# Minibinder variants against Paenibacillus endo-1,4-beta-xylanase A

Target sequence: MHNPVEFEDVSSHWAKDAINDMGSRMIVSGIDDKNYKPNREITRAEFAAIIVRALGLSAEPGESSFSDVGDSDWFCKYINTAAKYGIISGYDDGNFKPYNKLTREQAMAIISRAMDITGLDTALKEDEIAVLFSGYADSEAILNYAKDGVGACLKAGIISGRGDGKIAPKENITRAEIAVIIKNLLKKSGLI

Starting minibinder, 92 residues: NLINKMLEKEVEELLEEIKELKKEIVEIYKRDGDSYEGAKLFRRAAKIAKMYYKLLDAKVSPEEKRRRLKRIIRMAKKLIKDMKKFIKRMNQ

The two are predicted to dock like this:
């Protein structure tokens, strides 16, 4: 039995059920006992920690693999683990950029790599991607690196756009959106 | 080309067998928690499936397609062997 978690600032939020469920599993965290900040944009470090916790991956303290991540930073073990499993990469300059925000297409590419390691099918033909994208007016804005990941997330039902017929690939992803995506990932993977 | 169609059918049968073995490994994942070895097996499965789907979209000669299909078959058979070894060891 785990303690139910109900954040006060999500009581009327569209993502309420996912946020409270993921919080009760200790996958996501509020800023305090009552506040989640659902519309705040997530950082790369926060996202790494959420994914590592969601997948149940062992994250042990250790030396940082990145120039801008200190051994004592709370996110160091999660970043190291996410990199070890090939879920999130650093940059060519040896940095991770832990405080940078993520665009929605960047998040979907990362989620697609998580899907690979949970055993979900991410393989798509080009014509399948074209059909999946045809339902969204802004799919042309999706960069090539992200097309396979966005397509995989759409096909699996892990994402469904922002409700205005758009994917919004260049907009920063929010903490609420991540909670919903992570819950869907776990359900589709059979982990919950 | 009949030979290529036979090889495609073999790839698809191997991918189906891999799918069934993935279900068994997911159950081990749920039972025991994560395994770096299990995650690597799943990434290999994803790579093989993506190589096959990319080949189906490729504009290559029938001879080149046959060579790539045979390589995919070898990779899939090796993966199945490794997945079965992993499942056996983890269920001991």
């Amino acid at each position: 039995m785990h303690n139910p978690v109900e954040f006060e600032d999500v009581s009327s939020h569209w993502a309420k059920d996912a946020i409270n469920d993921m919080g009760s599993r200790m996958i996501v965290s509020g800023i305090d006992d009552k506040n989640y900040k659902p519309n705040r944009e997530i950082t790369r470090a926060e996202f790494a920690a959420i994914i590592v916790r969601a997948l149940g991956l062992s994250a042990e303290p250790g030396e940082s693999s990145f120039s801008d991540v200190g051994d004592s930073d709370w996110f160091c073990k999660y970043i190291n683990t996410a990199a070890k499993y090939g879920i999130i990469s650093g940059y060519d300059d040896g940095n991770f950029k832990p405080y940078n925000k993520l665009t929605r297409e960047q998040a979907m590419a990362i989620i697609s790599r998580a899907m690979d390691i949970t055993g979900l099918d991410t393989a798509l033909k080009e014509d399948e991607i074209a059909v999946l994208f045809s339902g969204y007016a802004d799919s042309e804005a999706i960069l090539n690196y992200a097309k396979d990941g966005v397509g995989a997330c759409l096909k699996a039902g892990i994402i469904s756009g922002r409700g205005d017929g758009k994917i919004a690939p260049k907009e920063n992803i929010t903490r609420a959106e991540i909670a919903v995506i992570i819950k869907n990932l776990l359900k589709k993977s059979g982990l919950i | 080309n009949l030979i290529n169609k036979m090889l495609e059918k073999e790839v698809e049968e191997l991918l189906e067998e891999i799918k069934e073995l993935k279900k068994e490994i997911v159950e081990i994942y749920k039972r025991d928690g994560d395994s770096y070895e299990g995650a690597k097996l799943f990434r290999r499965a994803a790579k093989i499936a993506k190589m096959y789907y990319k080949l189906l979209d490729a504009k290559v000669s029938p001879e080149e397609k046959r060579r790539r299909l045979k390589r995919i078959i070898r990779m899939a058979k090796k993966l199945i062997k490794d997945m079965k070894k992993f499942i056996k060891r983890m269920n001991q």

The site on the xylanase centers on helical residues D116, I117 and T118 and the loop that follows, G119 to K125. Target L55, L57, K84 and Y85 lie toward one end, and E126 toward the other. The binder meets this surface with helix 1 (K22, Y29), a loop (D34) and helix 2 (Y36 through D57).

All structures and binding effects here are predicted rather than measured. Each variant makes one substitution in the running best binder and is compared with it.

## F42Q

The predicted effect of F42Q is favorable for binding. F42 on helix 2 lies against target I117, T118 and G119, whereas Q42 touches only I117. Binder Y29 gains contact with target T118, and binder K22 loses its hydrogen bond to the target G119 backbone. Removing the bulky ring may let the helices settle differently. F42Q is carried forward.

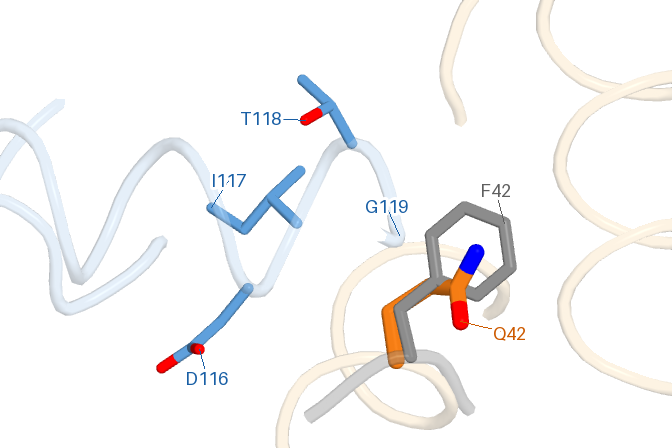
F42Q beside target D116 to G119, with the old side chain gray, the new one orange and target residues blue. In every panel, a dashed line is a polar contact in that particular model; the text follows the consensus of the predictions, so the two can differ.

## V26Q

For V26Q, predicted binding to the target is much lower. V26 on helix 1 only grazes target T118 and G119, yet the variant has no reliable bound arrangement. The space may be too tight for a longer, polar side chain. V26 stays.

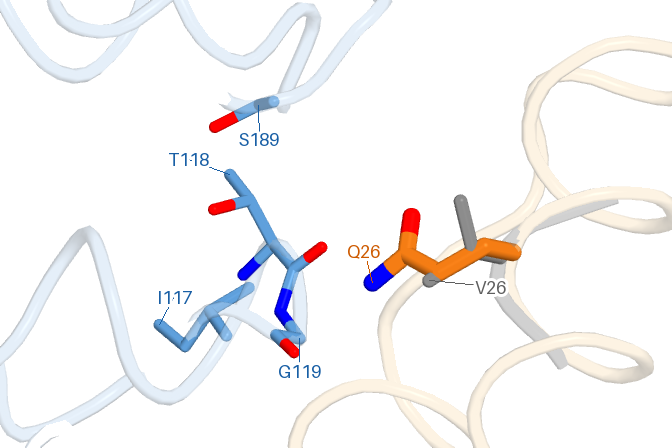
V26Q laid onto the earlier design's pose, near target I117, T118, G119 and S189.

## Y29T

The Y29T variant seems, by prediction, to bind far less strongly than the running best. Y29 on helix 1 hydrogen-bonds to the target L55 backbone and rests against T118 and L191. With threonine, the binder cannot be placed confidently, perhaps because the short side chain cannot span those residues. Y29 stays.

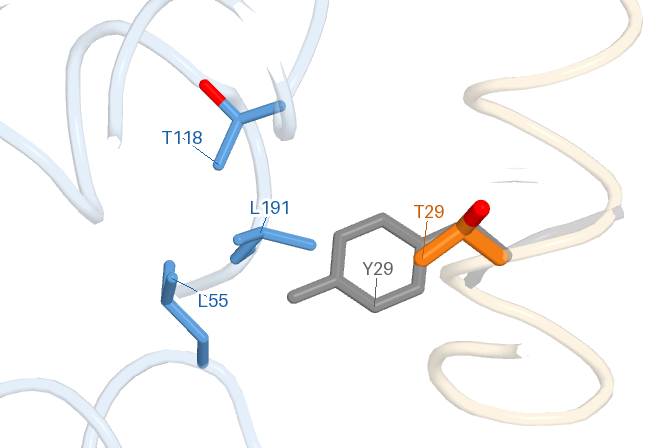
Y29T overlaid on the earlier pose, with target L55, T118 and L191.

## A39V

Modelling says A39V weakens the interface. On helix 2, alanine and valine both contact target Y85 and I117. Valine finds no new partner, and its branched side chain may crowd the site or suit the helix less well. A39 stays.

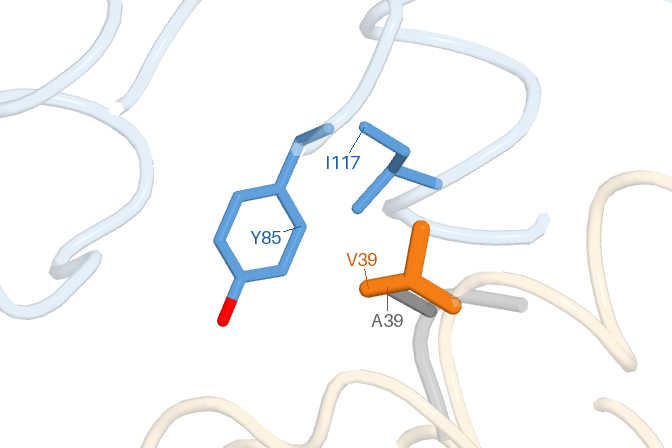
A39V beside target Y85 and I117.

## K22D

The computed effect of K22D is strongly unfavorable for binding. K22 on helix 1 lies against target G119, while the aspartate variant has no dependable placement. A short, acidic side chain probably makes a poor partner for the loop's backbone carbonyls. K22 stays.

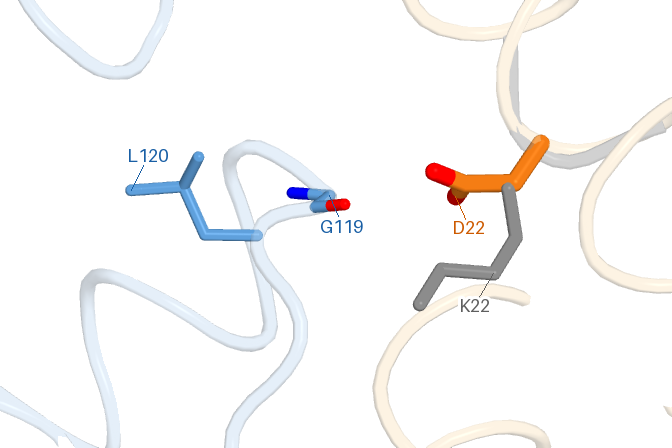
K22D superimposed on the earlier pose, near target G119 and L120.

## Y53W

For Y53W, modelled binding is lower. Y53 on helix 2 runs along target A123, L124 and K125. Tryptophan keeps A123 and K125 but loses L124, suggesting that the larger ring fits the loop less evenly. Y53 stays.

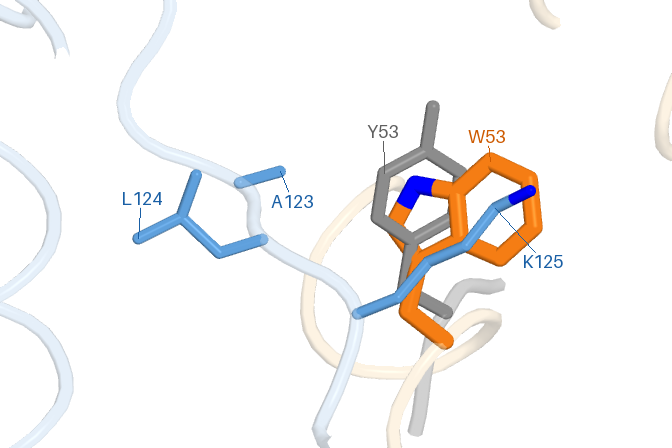
Y53W with target A123, L124 and K125.

## Y36T

The Y36T variant is expected to bind less strongly than the running best. Y36, early in helix 2, leans on target K84 and Y85, while threonine just brushes Y85. A new salt bridge from binder R43 to target D116 apparently does not make up for the lost aromatic surface. Y36 stays.

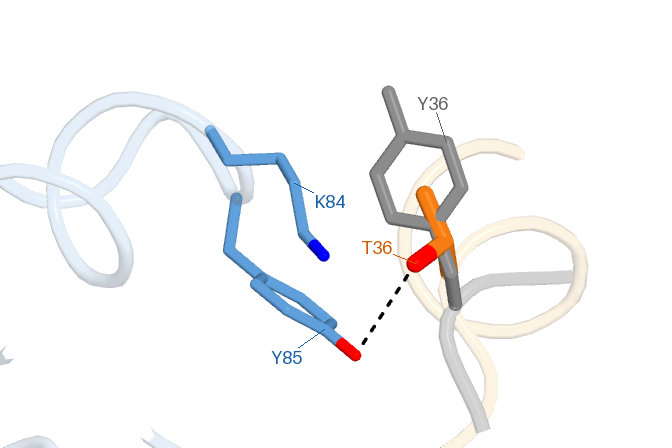
Y36T beside target K84 and Y85.

## D57K

In the model, D57K weakens the interface. Binder D57 on helix 2 sits close to the like charge of target E126, but also hydrogen-bonds to its backbone. Lysine touches E126 without forming that bond or a salt bridge. The backbone bond may be worth more than relief from the repulsion. D57 stays.

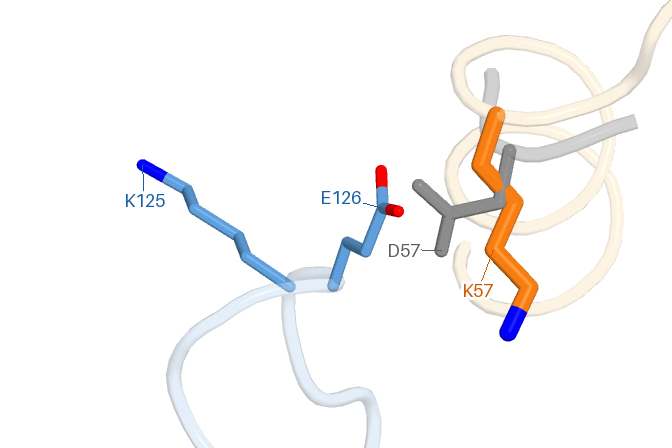
D57K near target K125 and E126.

## Y29R

The predicted effect of Y29R is strongly unfavorable for binding. Tyrosine's contacts with target L55, T118 and L191 give way to an uncertain placement of the binder. Arginine is long and can donate hydrogen bonds, so reach alone seems insufficient, and the flat, rigid ring may matter. The substitution is dropped.

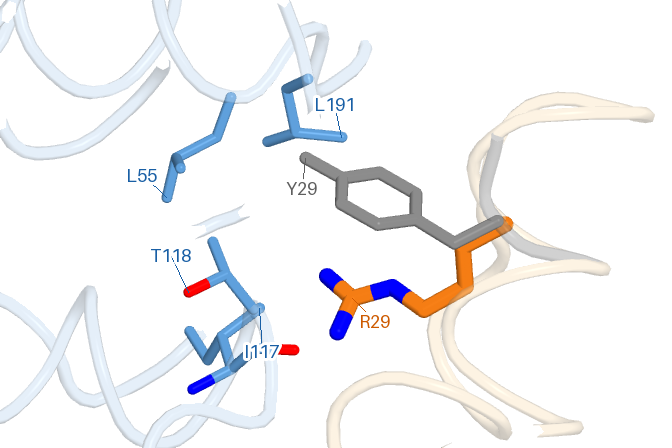
Y29R laid onto the earlier pose, with target L55, I117, T118 and L191.

## A46Y

For A46Y, computed binding is much lower. A46 on helix 2 sits against target D116. Tyrosine keeps that contact, reaches target T122 and A123, and hydrogen-bonds to D148.

Its neighbors rearrange. Binder K50 trades its salt bridge with target D116 and hydrogen bond to T122 for a salt bridge with D148 and a bond to the L124 backbone. Binder R43 leaves target I117 and pairs with D116. The ring probably displaces interactions more useful than those it adds. A46 stays.

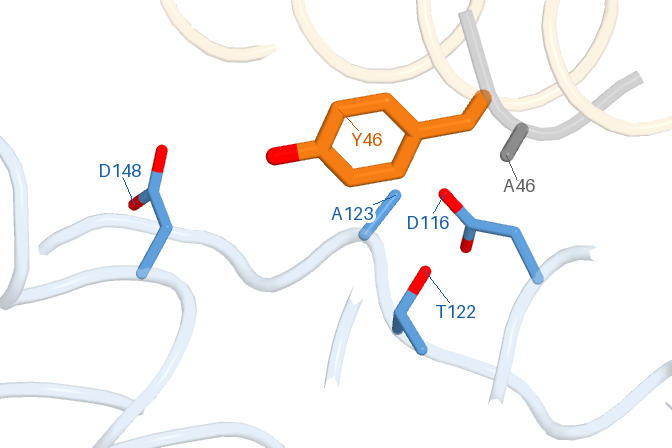
A46Y among target D116, T122, A123 and D148.

## Y29G

The Y29G variant appears in the model to bind far less strongly than the running best. Glycine has no side chain to replace tyrosine's contacts with target L55, T118 and L191, and no trustworthy bound pose emerges. It may also loosen helix 1, though the missing ring is what it shares with threonine and arginine. Y29 stays.

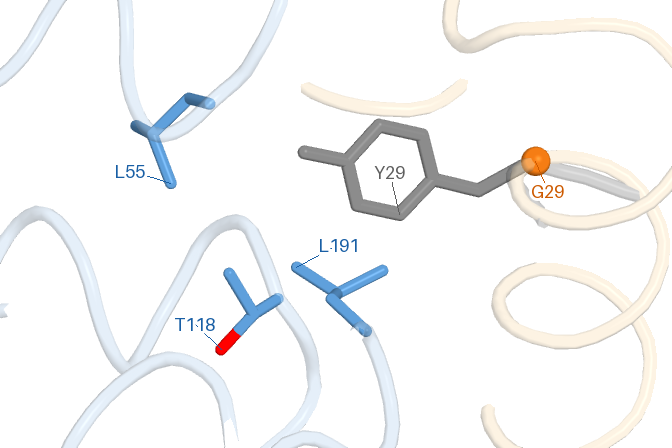
Y29G overlaid on the earlier pose, near target L55, T118 and L191.

## A46Q

Modelling says A46Q weakens the interface. Glutamine keeps the contact with target D116 and adds a hydrogen bond to the L120 backbone, while binder R43 shifts from target I117 to R113. As with tyrosine, binder K50 loses its bonds to target D116 and T122, suggesting that a small residue at 46 leaves the lysine room. A46 stays.

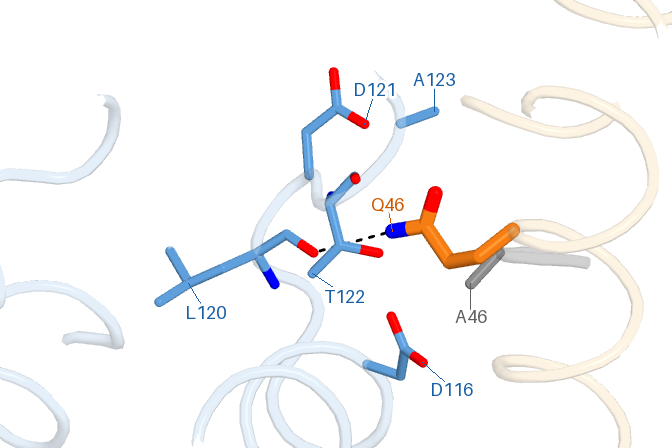
A46Q with target D116 and L120 to A123.

## R43Q

The computed effect of R43Q is favorable for binding. In the running best, R43 on helix 2 touches target G86 and I117. Glutamine keeps I117 and hydrogen-bonds to the target Y85 backbone, a bond that arginine makes in the starting design. The shorter, neutral amide may fit this distance more readily. R43Q is carried forward.

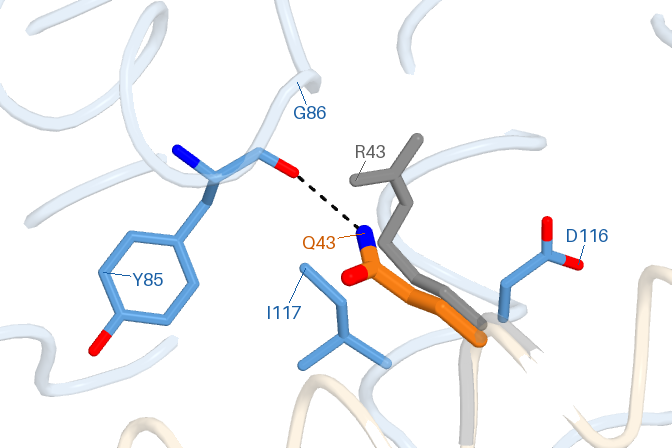
R43Q near target Y85, G86, D116 and I117.

## A49K

For A49K, predicted binding is higher. A49 on helix 2 scarcely reaches target A123. Lysine lies along target D121 and A123 and forms a salt bridge with D121, so its length and its charge probably both help. A49K is carried forward.

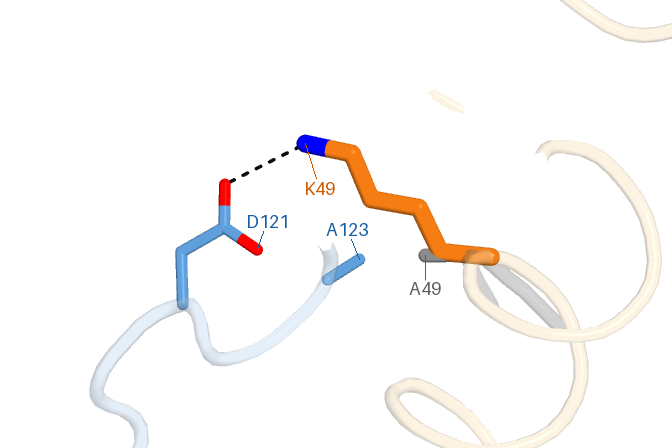
A49K beside target D121 and A123.

## K54R

The K54R variant is expected to bind about as strongly as the running best. K54 on helix 2 forms a salt bridge with target D148, whereas arginine makes no consistent contact with the target. That bridge therefore seems to contribute little. K54 stays.

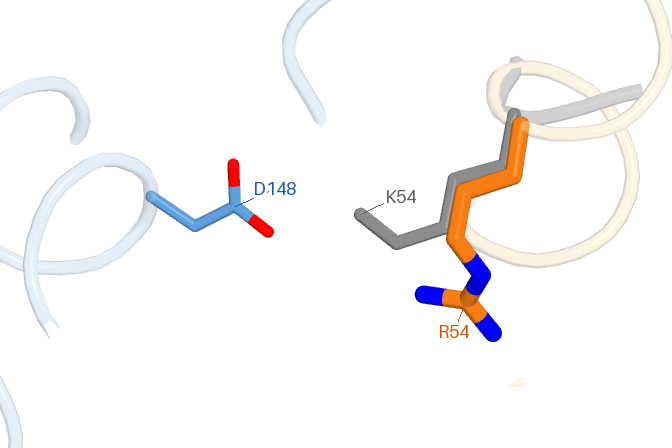
K54R with target D148.

## D34I

In the model, D34I strengthens the interface. D34 in the binder's loop touches target L57 and Y85 and hydrogen-bonds to Y85. Isoleucine instead nestles against target L55, L57 and I117, a nonpolar cluster that plausibly suits it better than a carboxylate.

Other shifts may contribute. Binder K22 regains its bond to the target G119 backbone, and the binder Y36 backbone bonds to target Y85. Binder Y29 moves its hydrogen bond from the backbone of target L55 to that of I117 and loses contact with L191. D34I is carried forward.

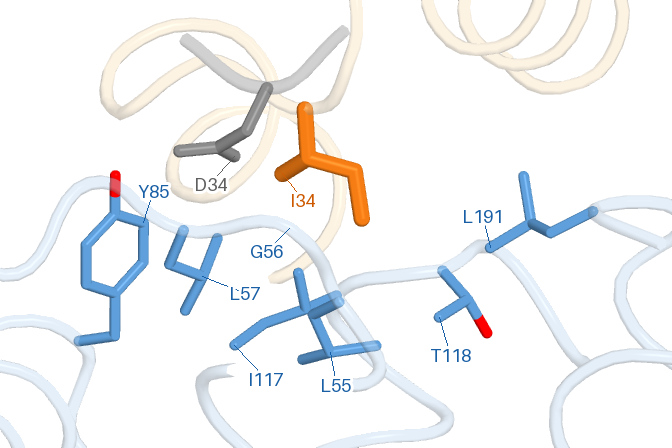
D34I among target L55, G56, L57, Y85, I117, T118 and L191.

## D34I+F42Q+R43Q+A49K

The best design overall combines these four substitutions. It is predicted to bind far better than the start, and its interface is modelled with confidence.

Final sequence: NLINKMLEKEVEELLEEIKELKKEIVEIYKRDGISYEGAKLQQRAAKIKKMYYKLLDAKVSPEEKRRRLKRIIRMAKKLIKDMKKFIKRMNQ

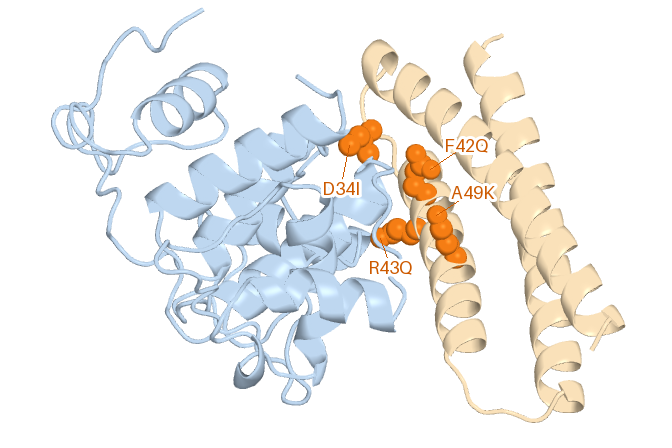
The final complex, with the target pale blue, the binder pale orange and side chains that differ from the start as orange spheres.

## What the target wants from a binder

On helix 1, the predictions favor a long, basic K22 at target G119, a compact, nonpolar V26, and an aromatic Y29 at target T118. Every substitution tried at these positions sharply lowers predicted binding. In the binder's loop, they favor hydrophobic I34 against target L55, L57 and I117.

On helix 2, they favor tyrosine at 36 against target K84 and Y85, tyrosine at 53 along target A123 to K125, and neutral glutamines at 42 and 43 beside target I117. Alanine suits the apparently tight positions 39 and 46. Binder K49 and K50 pair with target D121 and D116 respectively, and binder D57 holds the target E126 backbone.

The predictions argue against removing the rings at binder positions 29 and 36, enlarging 26, 39, 46 or 53, and reversing the charge at 22 or 57. They also disfavor gaining contacts at the price of pulling binder K50 away from target D116 and T122.